# Redesigning a minibinder for a Campylobacter YopX domain protein

The target is a YopX protein domain-containing protein from Campylobacter, possibly just one domain of it. Its site spans strands, loops and a short helical stretch, mixing aromatic side chains with charged ones, mostly acidic.

Target sequence: MKLKDFDFRIWDGKKYINNVKGGVYIHKINDYIKCLKRNQDCYDYEFELDDLDNSNLEIELFTGFYDKNGKKIFEGDILEYTRWCEQYMEDAEHSETIYEVVCFDTNGGLYSKLLNVEFGWFFEHFMNDKNNTIEEMSIIGNIHENKELLNVRL

Starting minibinder, 89 residues: GKLDEDVERYIGDREALEELADYVVENAEEGEDDLDMLLQVLAETEDPEEIVVVAEAVTRFYERNPGADGEILRDFKFLLVRKSRKLAR

Predicted structure:
């Protein structure tokens, strides 16, 4: 992956911190990684970085995909799209709104999980969709700011 | 409709459905028509255990065939959502 294609966001247990002025910094030394932010109480001509407590930080990576509005899709995003299908249905309303959450597992890679299915199905091949249905999807929230979406949608 | 005759061979016959599912997963290059049959079962069945058989088969199919056509996967997702909503009523 080229650096220009890399992006991330960080959840601190209460909010995403990537929108603070001066940005968020990842400091990597060998096997050590530390998250830092610009001190907001110093003068503008003083560049100071504050350590963050890594114990509560969650990083969410850019998937490399964009939704239909051109927004970057990150791990933990909740996606919405409408599917129309007549092939397997007789004389019924043929449109469903489908909700999926973007998941990442270091062993299995990127996954999509259907949210409005009581059976809890996972798809390991999120990135192998030849028809690239992701461009038809819209980001409607994420697992941290929109937890209510994770438990409803039958 | 388009789901009439052939799907009835598998509805209510768990063993036949599992054999079809295993065949589809093992014969990925030739399994596209039989994958459509699994989706027809999903559309028609009211048995949660048959739904699980189909869902497991589709999942295993895409694990073995990550480059396969995504249109069938999208139809599977549609049918699964529709089925879950119908069973919840």
């Amino acid at each position: 992956m080229k650096l220009k294609d890399f992006d991330f966001r960080i959840w601190d247990g209460k909010k995403y911190i990537n929108n603070v002025k001066g940005g968020v910094y990842i400091h990597k030394i060998n096997d050590y990684i530390k998250c830092l932010k610009r001190n907001q109480d110093c003068y503008d001509y003083e560049f100071e970085l504050d350590d963050l407590d890594n114990s509560n930080l969650e990083i969410e990576l850019f998937t490399g995909f964009y939704d239909k509005n051109g927004k970057k899709i990150f791990e933990g995003d909740i996606l919405e799209y409408t599917r129309w299908c007549e092939q397997y249905m007789e004389d019924a309303e043929h449109s469903e709104t489908i909700y999926e959450v973007v998941c990442f597992d270091t062993n299995g890679g990127l996954y999509s999980k259907l949210l409005n299915v009581e059976f809890g199905w996972f798809f390991e091949h999120f990135m192998n969709d030849k028809n690239n249905t992701i461009e038809e999807m819209s980001i409607i929230g994420n697992i941290h700011e929109n937890k209510e979406l994770l438990n409803v949608r039958l | 409709g388009k789901l009439d005759e052939d799907v009835e061979r598998y509805i209510g016959d768990r063993e036949a459905l599992e054999e079809l599912a295993d065949y589809v997963v093992e014969n990925a290059e030739e399994g596209e028509d039989d994958l459509d049959m699994l989706l027809q079962v999903l559309a028609e069945t009211e048995d949660p255990e048959e739904i699980v058989v189909v869902a497991e088969a589709v999942t295993r199919f895409y694990e073995r065939n990550p480059g396969a056509d995504g249109e069938i996967l999208r139809d599977f997702k549609f049918l699964l959502v529709r089925k879950s909503r119908k069973l919840a009523r």

At the outset, binder helix 5 supplies most of the contacts, helix 3 meets target Tyr88, and helix 4 touches target Phe119, Trp121 and His125. All structures and binding effects here are computed, not measured.

Every substitution is in the binder. Each mutant is compared with the parent sequence, the best design so far, which is replaced only when a mutant improves on it.

## Arg85 to Met

Problem: Does Arg85 to Met make a better binder than the parent sequence?

Solution: No, it is predicted to be far poorer. Arg85 forms a salt bridge with target Glu96 and a hydrogen bond to the backbone of target Thr97. Methionine can supply neither, which may be why the mutant cannot be placed reliably.

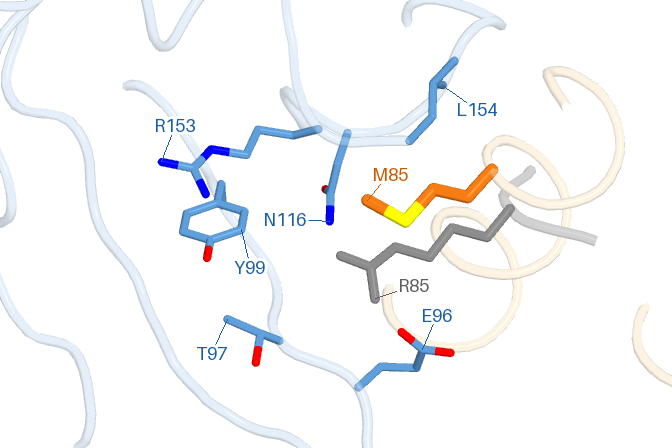
Arg85 to Met overlaid on the parent's pose, with the old side chain gray, the new one orange, and target residues including Glu96 and Thr97 blue. Only one of the repeated predictions is pictured each time, with dashes for its possible hydrogen bonds; some don't hold up in repeat predictions, and the text doesn't count them.

## Arg74 to Pro

Problem: Is complex formation favored or disfavored by Arg74 to Pro?

Solution: Neither; predicted binding is about unchanged. Arg74 pairs with target Asp129 but sits near the like charge of target Arg83. Proline simply rests against that arginine, so losing both attraction and repulsion may roughly balance out.

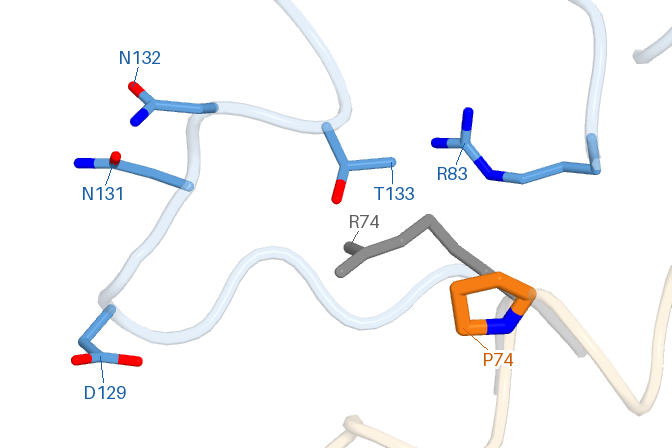
Arg74 to Pro, with target Arg83 and Asp129.

## Lys77 to Trp

Problem: Is the Lys77 to Trp mutant better, worse or the same at binding?

Solution: Worse, by prediction. Lys77 makes a salt bridge with target Glu100 and lies against target Leu114 and Phe123. The mutant has no dependable bound structure, but lost charge and added bulk are plausible causes.

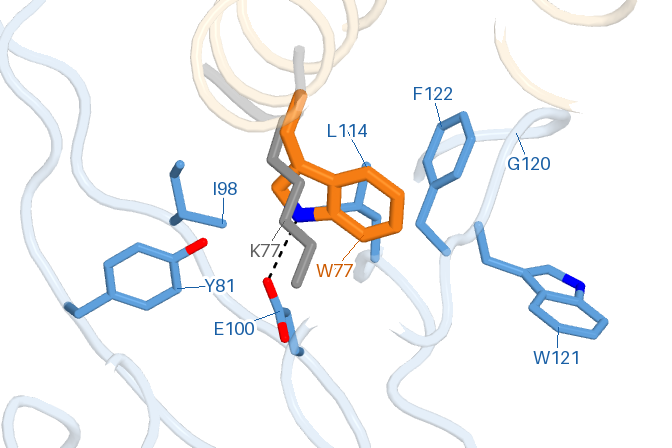
Lys77 to Trp, with target Glu100, Leu114 and Trp121.

## Val81 to Leu

Problem: What's the binding verdict on Val81 to Leu?

Solution: Unfavorable: weaker predicted binding. Val81 nestles against target Glu96 and Ile98. Leucine is also hydrophobic but reaches farther and may not fit, though the mutant's placement is too uncertain to show this.

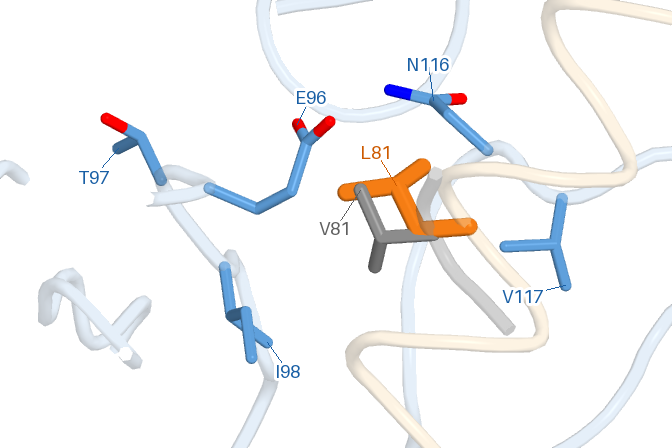
Val81 to Leu, with target Glu96 and Ile98.

## Phe76 to Tyr

Problem: Does Phe76 to Tyr improve on the parent sequence?

Solution: No, they are predicted to be on par. Phe76 contacts target Phe123, whereas tyrosine only grazes target Trp121. Binder Asp75 also loses its salt bridge to target Arg83, and the contacts do not explain why this costs so little.

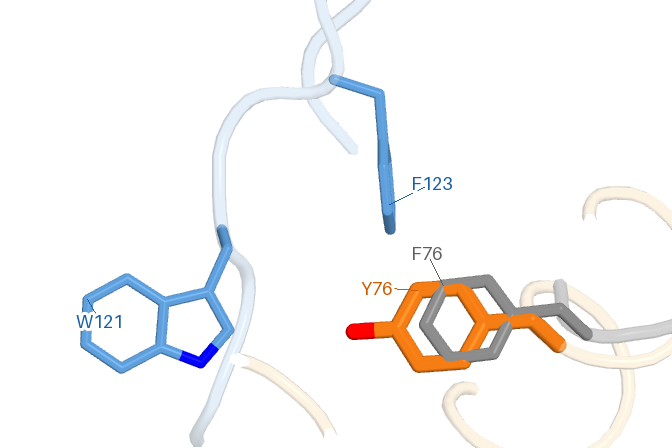
Phe76 to Tyr, with target Trp121 and Phe123.

## Arg74 to Gly

Problem: Does Arg74 to Gly favor or disfavor the complex?

Solution: The complex is predicted to be favored, and this mutant becomes the parent sequence. The like-charge pairing with target Arg83 disappears, and the backbones of binder Gly74 and Glu71 now hydrogen bond to that residue. Proline removes the charge too, without benefit, so glycine probably adds something by leaving room for the target arginine to reach the backbone.

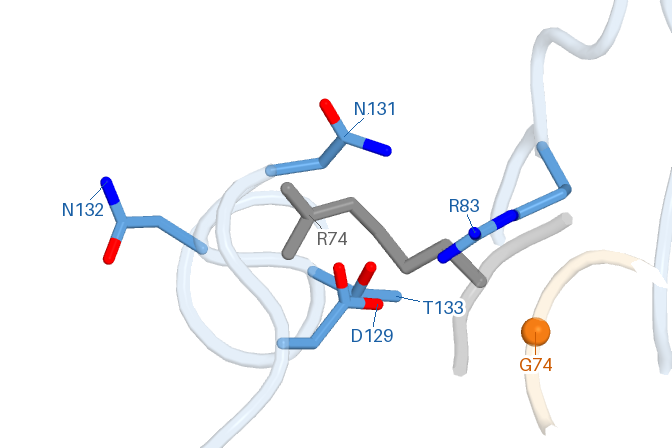
Arg74 to Gly, with target Arg83, Asp129 and Asn131.

## Phe78 to Ile

Problem: Is binding better, worse or the same with Phe78 to Ile?

Solution: Worse, as computed. Phe78 lies across target Arg83, Cys85, Met89, His94, Ser95 and Glu96. Isoleucine keeps all but His94, while binder Val81 loses target Ile98. A flat ring seems to cover this broad patch better than a branched chain.

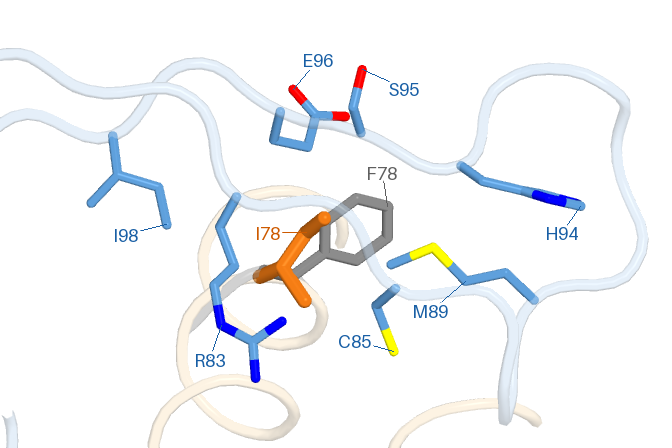
Phe78 to Ile, with target Met89, His94 and Ile98.

## Ala43 to Met, Glu71 to Tyr and Phe78 to Tyr

Problem: What's the verdict on combining Ala43 to Met, Glu71 to Tyr and Phe78 to Tyr?

Solution: Unfavorable: much weaker predicted binding. Met43 keeps alanine's contact with target Tyr88, but binder Asp36 and Leu39 lose theirs. Tyr71 gives up glutamate's bonds to target Arg83 and Asn131, and Tyr78 trades target Met89 for Tyr88. No single substitution can be assigned the blame.

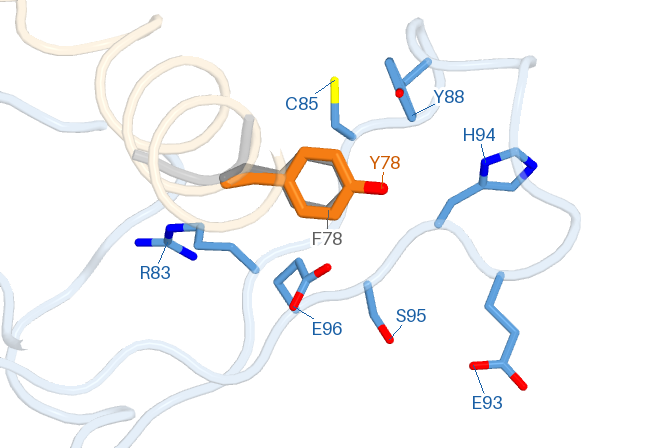
Phe78 to Tyr, with target Arg83, Tyr88 and His94.

## Leu3 to Met

Problem: Is the Leu3 to Met version a better binder?

Solution: No, it is modelled as about equal. In the current pose, neither side chain at this loop position holds a steady contact with the target, so exchanging them probably matters little.

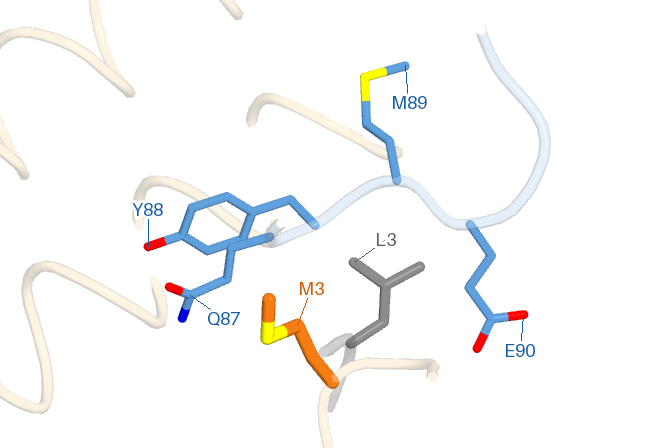
Leu3 to Met, with target Gln87 and Tyr88.

## Lys77 to Gln

Problem: Is complex formation favored or disfavored by Lys77 to Gln?

Solution: Disfavored, by prediction. Glutamine hydrogen bonds to target Tyr81, Arg83 and Glu100, but lysine's salt bridge to Glu100 is gone, as are those from binder Glu71 and Asp75 to target Arg83. Together with the tryptophan result, this suggests that positive charge matters here.

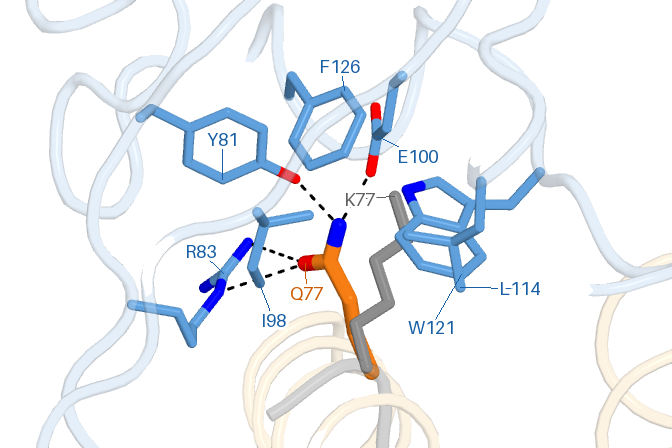
Lys77 to Gln, with target Tyr81, Arg83 and Glu100.

## Gly74 to Asp, Phe78 to Trp and Ser84 to Tyr

Problem: Do Gly74 to Asp, Phe78 to Trp and Ser84 to Tyr leave binding better, worse or the same?

Solution: Far worse, in the model. Asp74 gains a salt bridge to target Arg83, but binder Glu71 and Asp75 lose theirs, perhaps through competition. Trp78 reaches target Trp84 while leaving His94 and Ser95, and Tyr84 adds a contact with target Val117. Their separate effects are unknown.

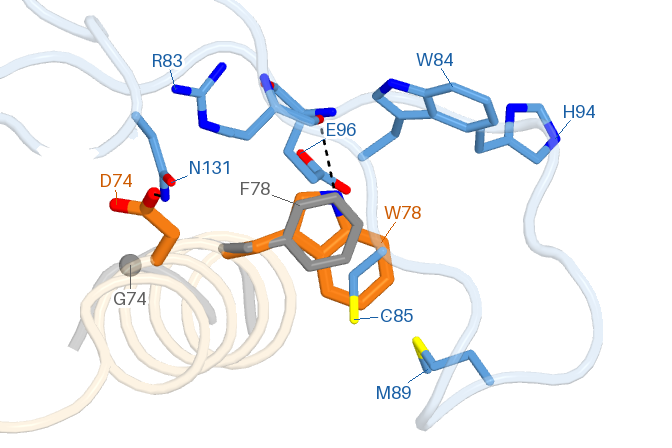
Phe78 to Trp and Gly74 to Asp, with target Arg83, Trp84 and His94.

## Asp36 to Pro, Glu71 to Leu and Phe76 to Trp

Problem: What's the binding verdict on Asp36 to Pro, Glu71 to Leu and Phe76 to Trp?

Solution: Unfavorable: predicted binding is far weaker, with no trustworthy bound arrangement. In the parent sequence, Asp36 hydrogen bonds to target Tyr88, Glu71 pairs with target Arg83, and Phe76 touches target Trp121. Lost polar bonds, proline in a helix or the larger ring could each contribute.

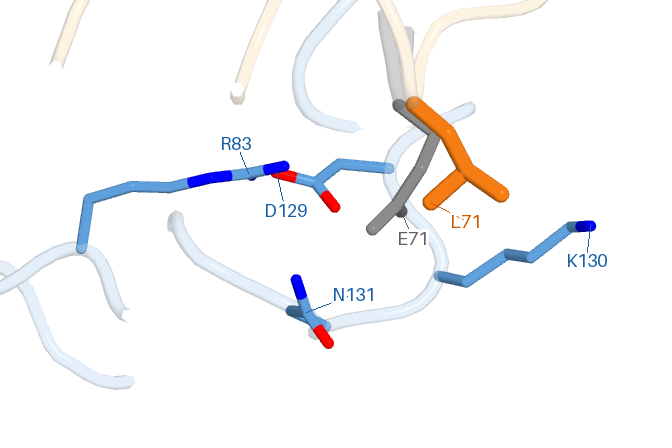
Glu71 to Leu overlaid on the parent's pose, with target Arg83 and Asn131.

## Glu63 to Asn

Problem: Does Glu63 to Asn make a better binder than the parent sequence?

Solution: Yes, it is predicted to bind better, and it is carried forward. Glu63, on helix 4, has no lasting contact, whereas asparagine hydrogen bonds to the backbone of target Gly120 and leans on target Phe122. Binder Pro66 and Gly70 also gain backbone hydrogen bonds to target Asn128. An amide can donate a hydrogen bond where a carboxylate cannot, which likely suits this exposed backbone.

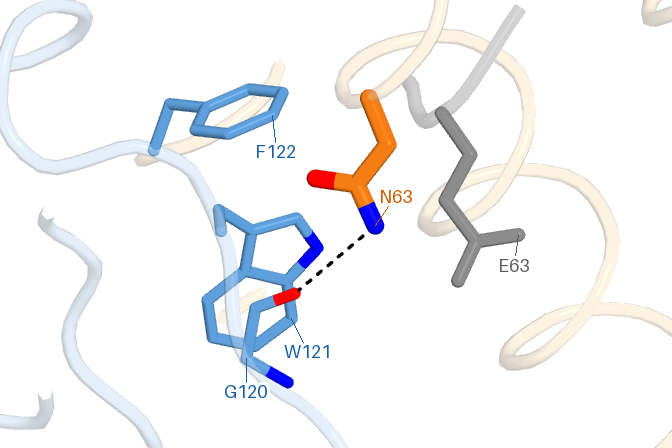
Glu63 to Asn, with target Gly120, Trp121 and Phe122.

## Val81 to Phe

Problem: Does Val81 to Phe favor or disfavor the complex?

Solution: It strongly disfavors it, as computed. Phenylalanine keeps valine's contacts with target Ile98 and Leu114 and adds Glu96, but binder Thr59 loses its hydrogen bond to target Trp121. As with leucine, extra bulk may disturb a snug fit.

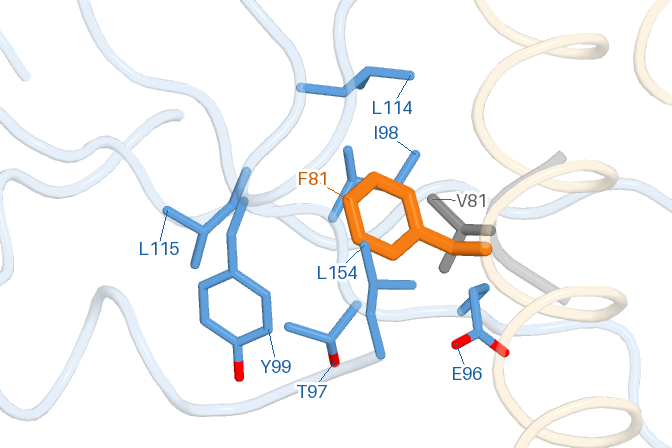
Val81 to Phe, with target Glu96, Ile98 and Leu114.

## Ile51 to Val, Arg60 to Glu and Gly70 to Tyr

Problem: Is a mutant with Ile51 to Val, Arg60 to Glu and Gly70 to Tyr better, worse or the same?

Solution: Better, by prediction, and all three enter the parent sequence. Tyr70 exchanges glycine's backbone bond to target Asn128 for packing against target His125, Phe126, Asp129 and Thr133. Positions 51 and 60 have no steady contact before or after. The ring is a tempting explanation, but no mutant tests it alone.

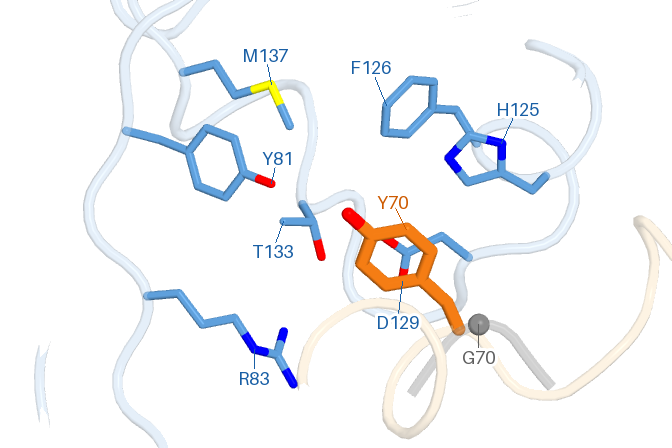
Gly70 to Tyr, with target His125, Phe126, Asp129 and Thr133.

## Tyr62 to Lys, Asn63 to Gln and Lys77 to Met

Problem: What's the verdict on Tyr62 to Lys, Asn63 to Gln and Lys77 to Met?

Solution: Unfavorable: much weaker computed binding. Position 62 only brushes the target either way. Gln63 loses asparagine's bonds to the backbone of target Gly120 and Phe122, and Met77 contacts target Leu114 and Phe123 without the Glu100 salt bridge. Binder Tyr70 also leaves target His125 and Phe126. Any of these losses could matter.

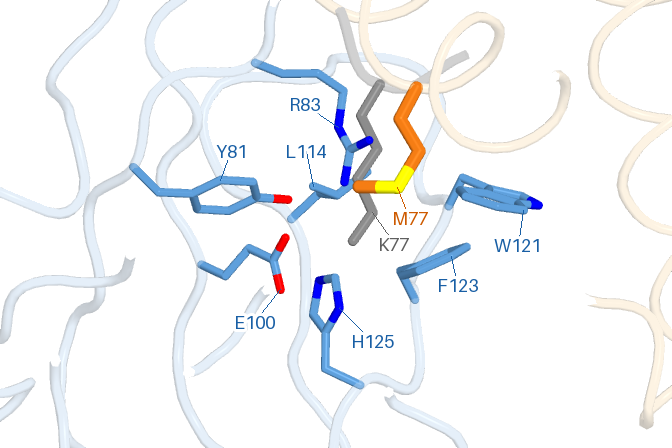
Lys77 to Met, with target Glu100, Leu114 and Phe123.

## Phe76 to Trp

Problem: Does Phe76 to Trp on its own improve on the parent sequence?

Solution: No, it is expected to bind far more poorly. Phe76 rests on target Trp121, while tryptophan finds no stable contact, and binder Thr59 loses its hold on the same residue. Since tyrosine is tolerated in an earlier parent, the double ring may simply be too large.

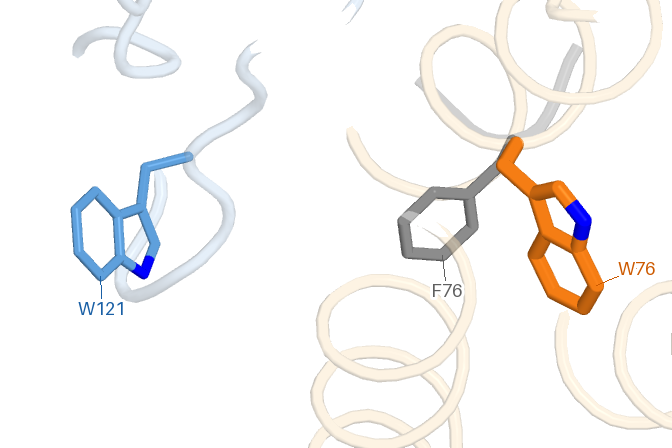
Phe76 to Trp, with target Trp121.

## Gly74 to Arg

Problem: Is complex formation favored or disfavored by Gly74 to Arg?

Solution: Disfavored, in the model. Gly74 now only skims target Arg83. Restoring arginine puts a like charge beside it, and binder Glu71 loses its backbone hydrogen bond there. This supports the idea that glycine helps by leaving space.

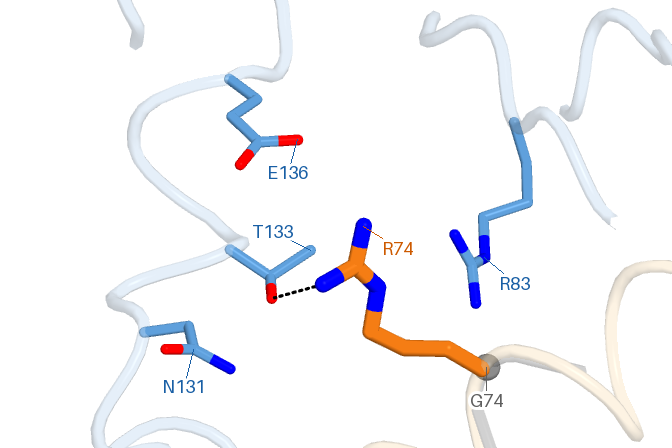
Gly74 to Arg, with target Arg83, Asn131 and Thr133.

## The final design

The best design carries Ile51 to Val, Arg60 to Glu, Glu63 to Asn, Gly70 to Tyr and Arg74 to Gly. It is predicted to bind far better than the start, with a confidently modelled interface.

Final sequence: GKLDEDVERYIGDREALEELADYVVENAEEGEDDLDMLLQVLAETEDPEEVVVVAEAVTEFYNRNPGADYEILGDFKFLLVRKSRKLAR

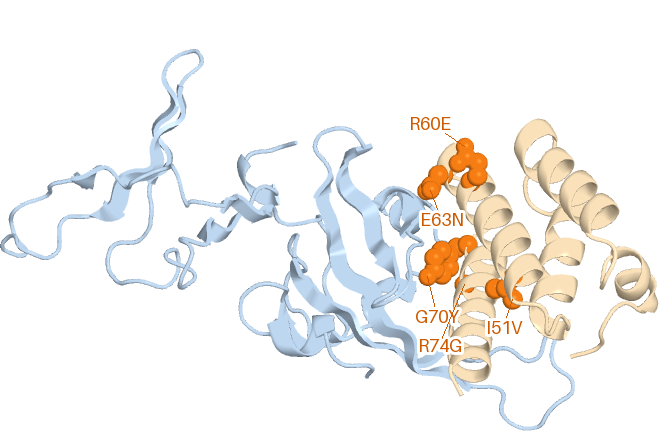
The final complex, with the target pale blue, the binder pale orange and side chains that differ from the start as orange spheres.

## What this target wants from a binder

The predictions favor a helix 5 whose charges complement the site: Lys77 for target Glu100, Arg82 and Arg85 for target Glu96, and Glu71 and Asp75 for target Arg83. Between these, size appears to matter. Glycine is preferred at binder position 74, phenylalanine at 78 and compact valine at 81, while 76 suits a single aromatic ring.

Around that core, the favored design has Asn63 bonding to the backbone of target Gly120 and Phe122, Thr59 holding target Trp121, and helix 3 packed against target Tyr88. Binder Tyr70 covers target His125 and Phe126, although its benefit is seen only in combination.

The predictions argue against removing the positive charge at binder position 77 or 85, placing arginine at 74, enlarging 81 or putting tryptophan at 76. They also favor preserving existing salt bridges to target Glu100 and Arg83 over trading them for new contacts.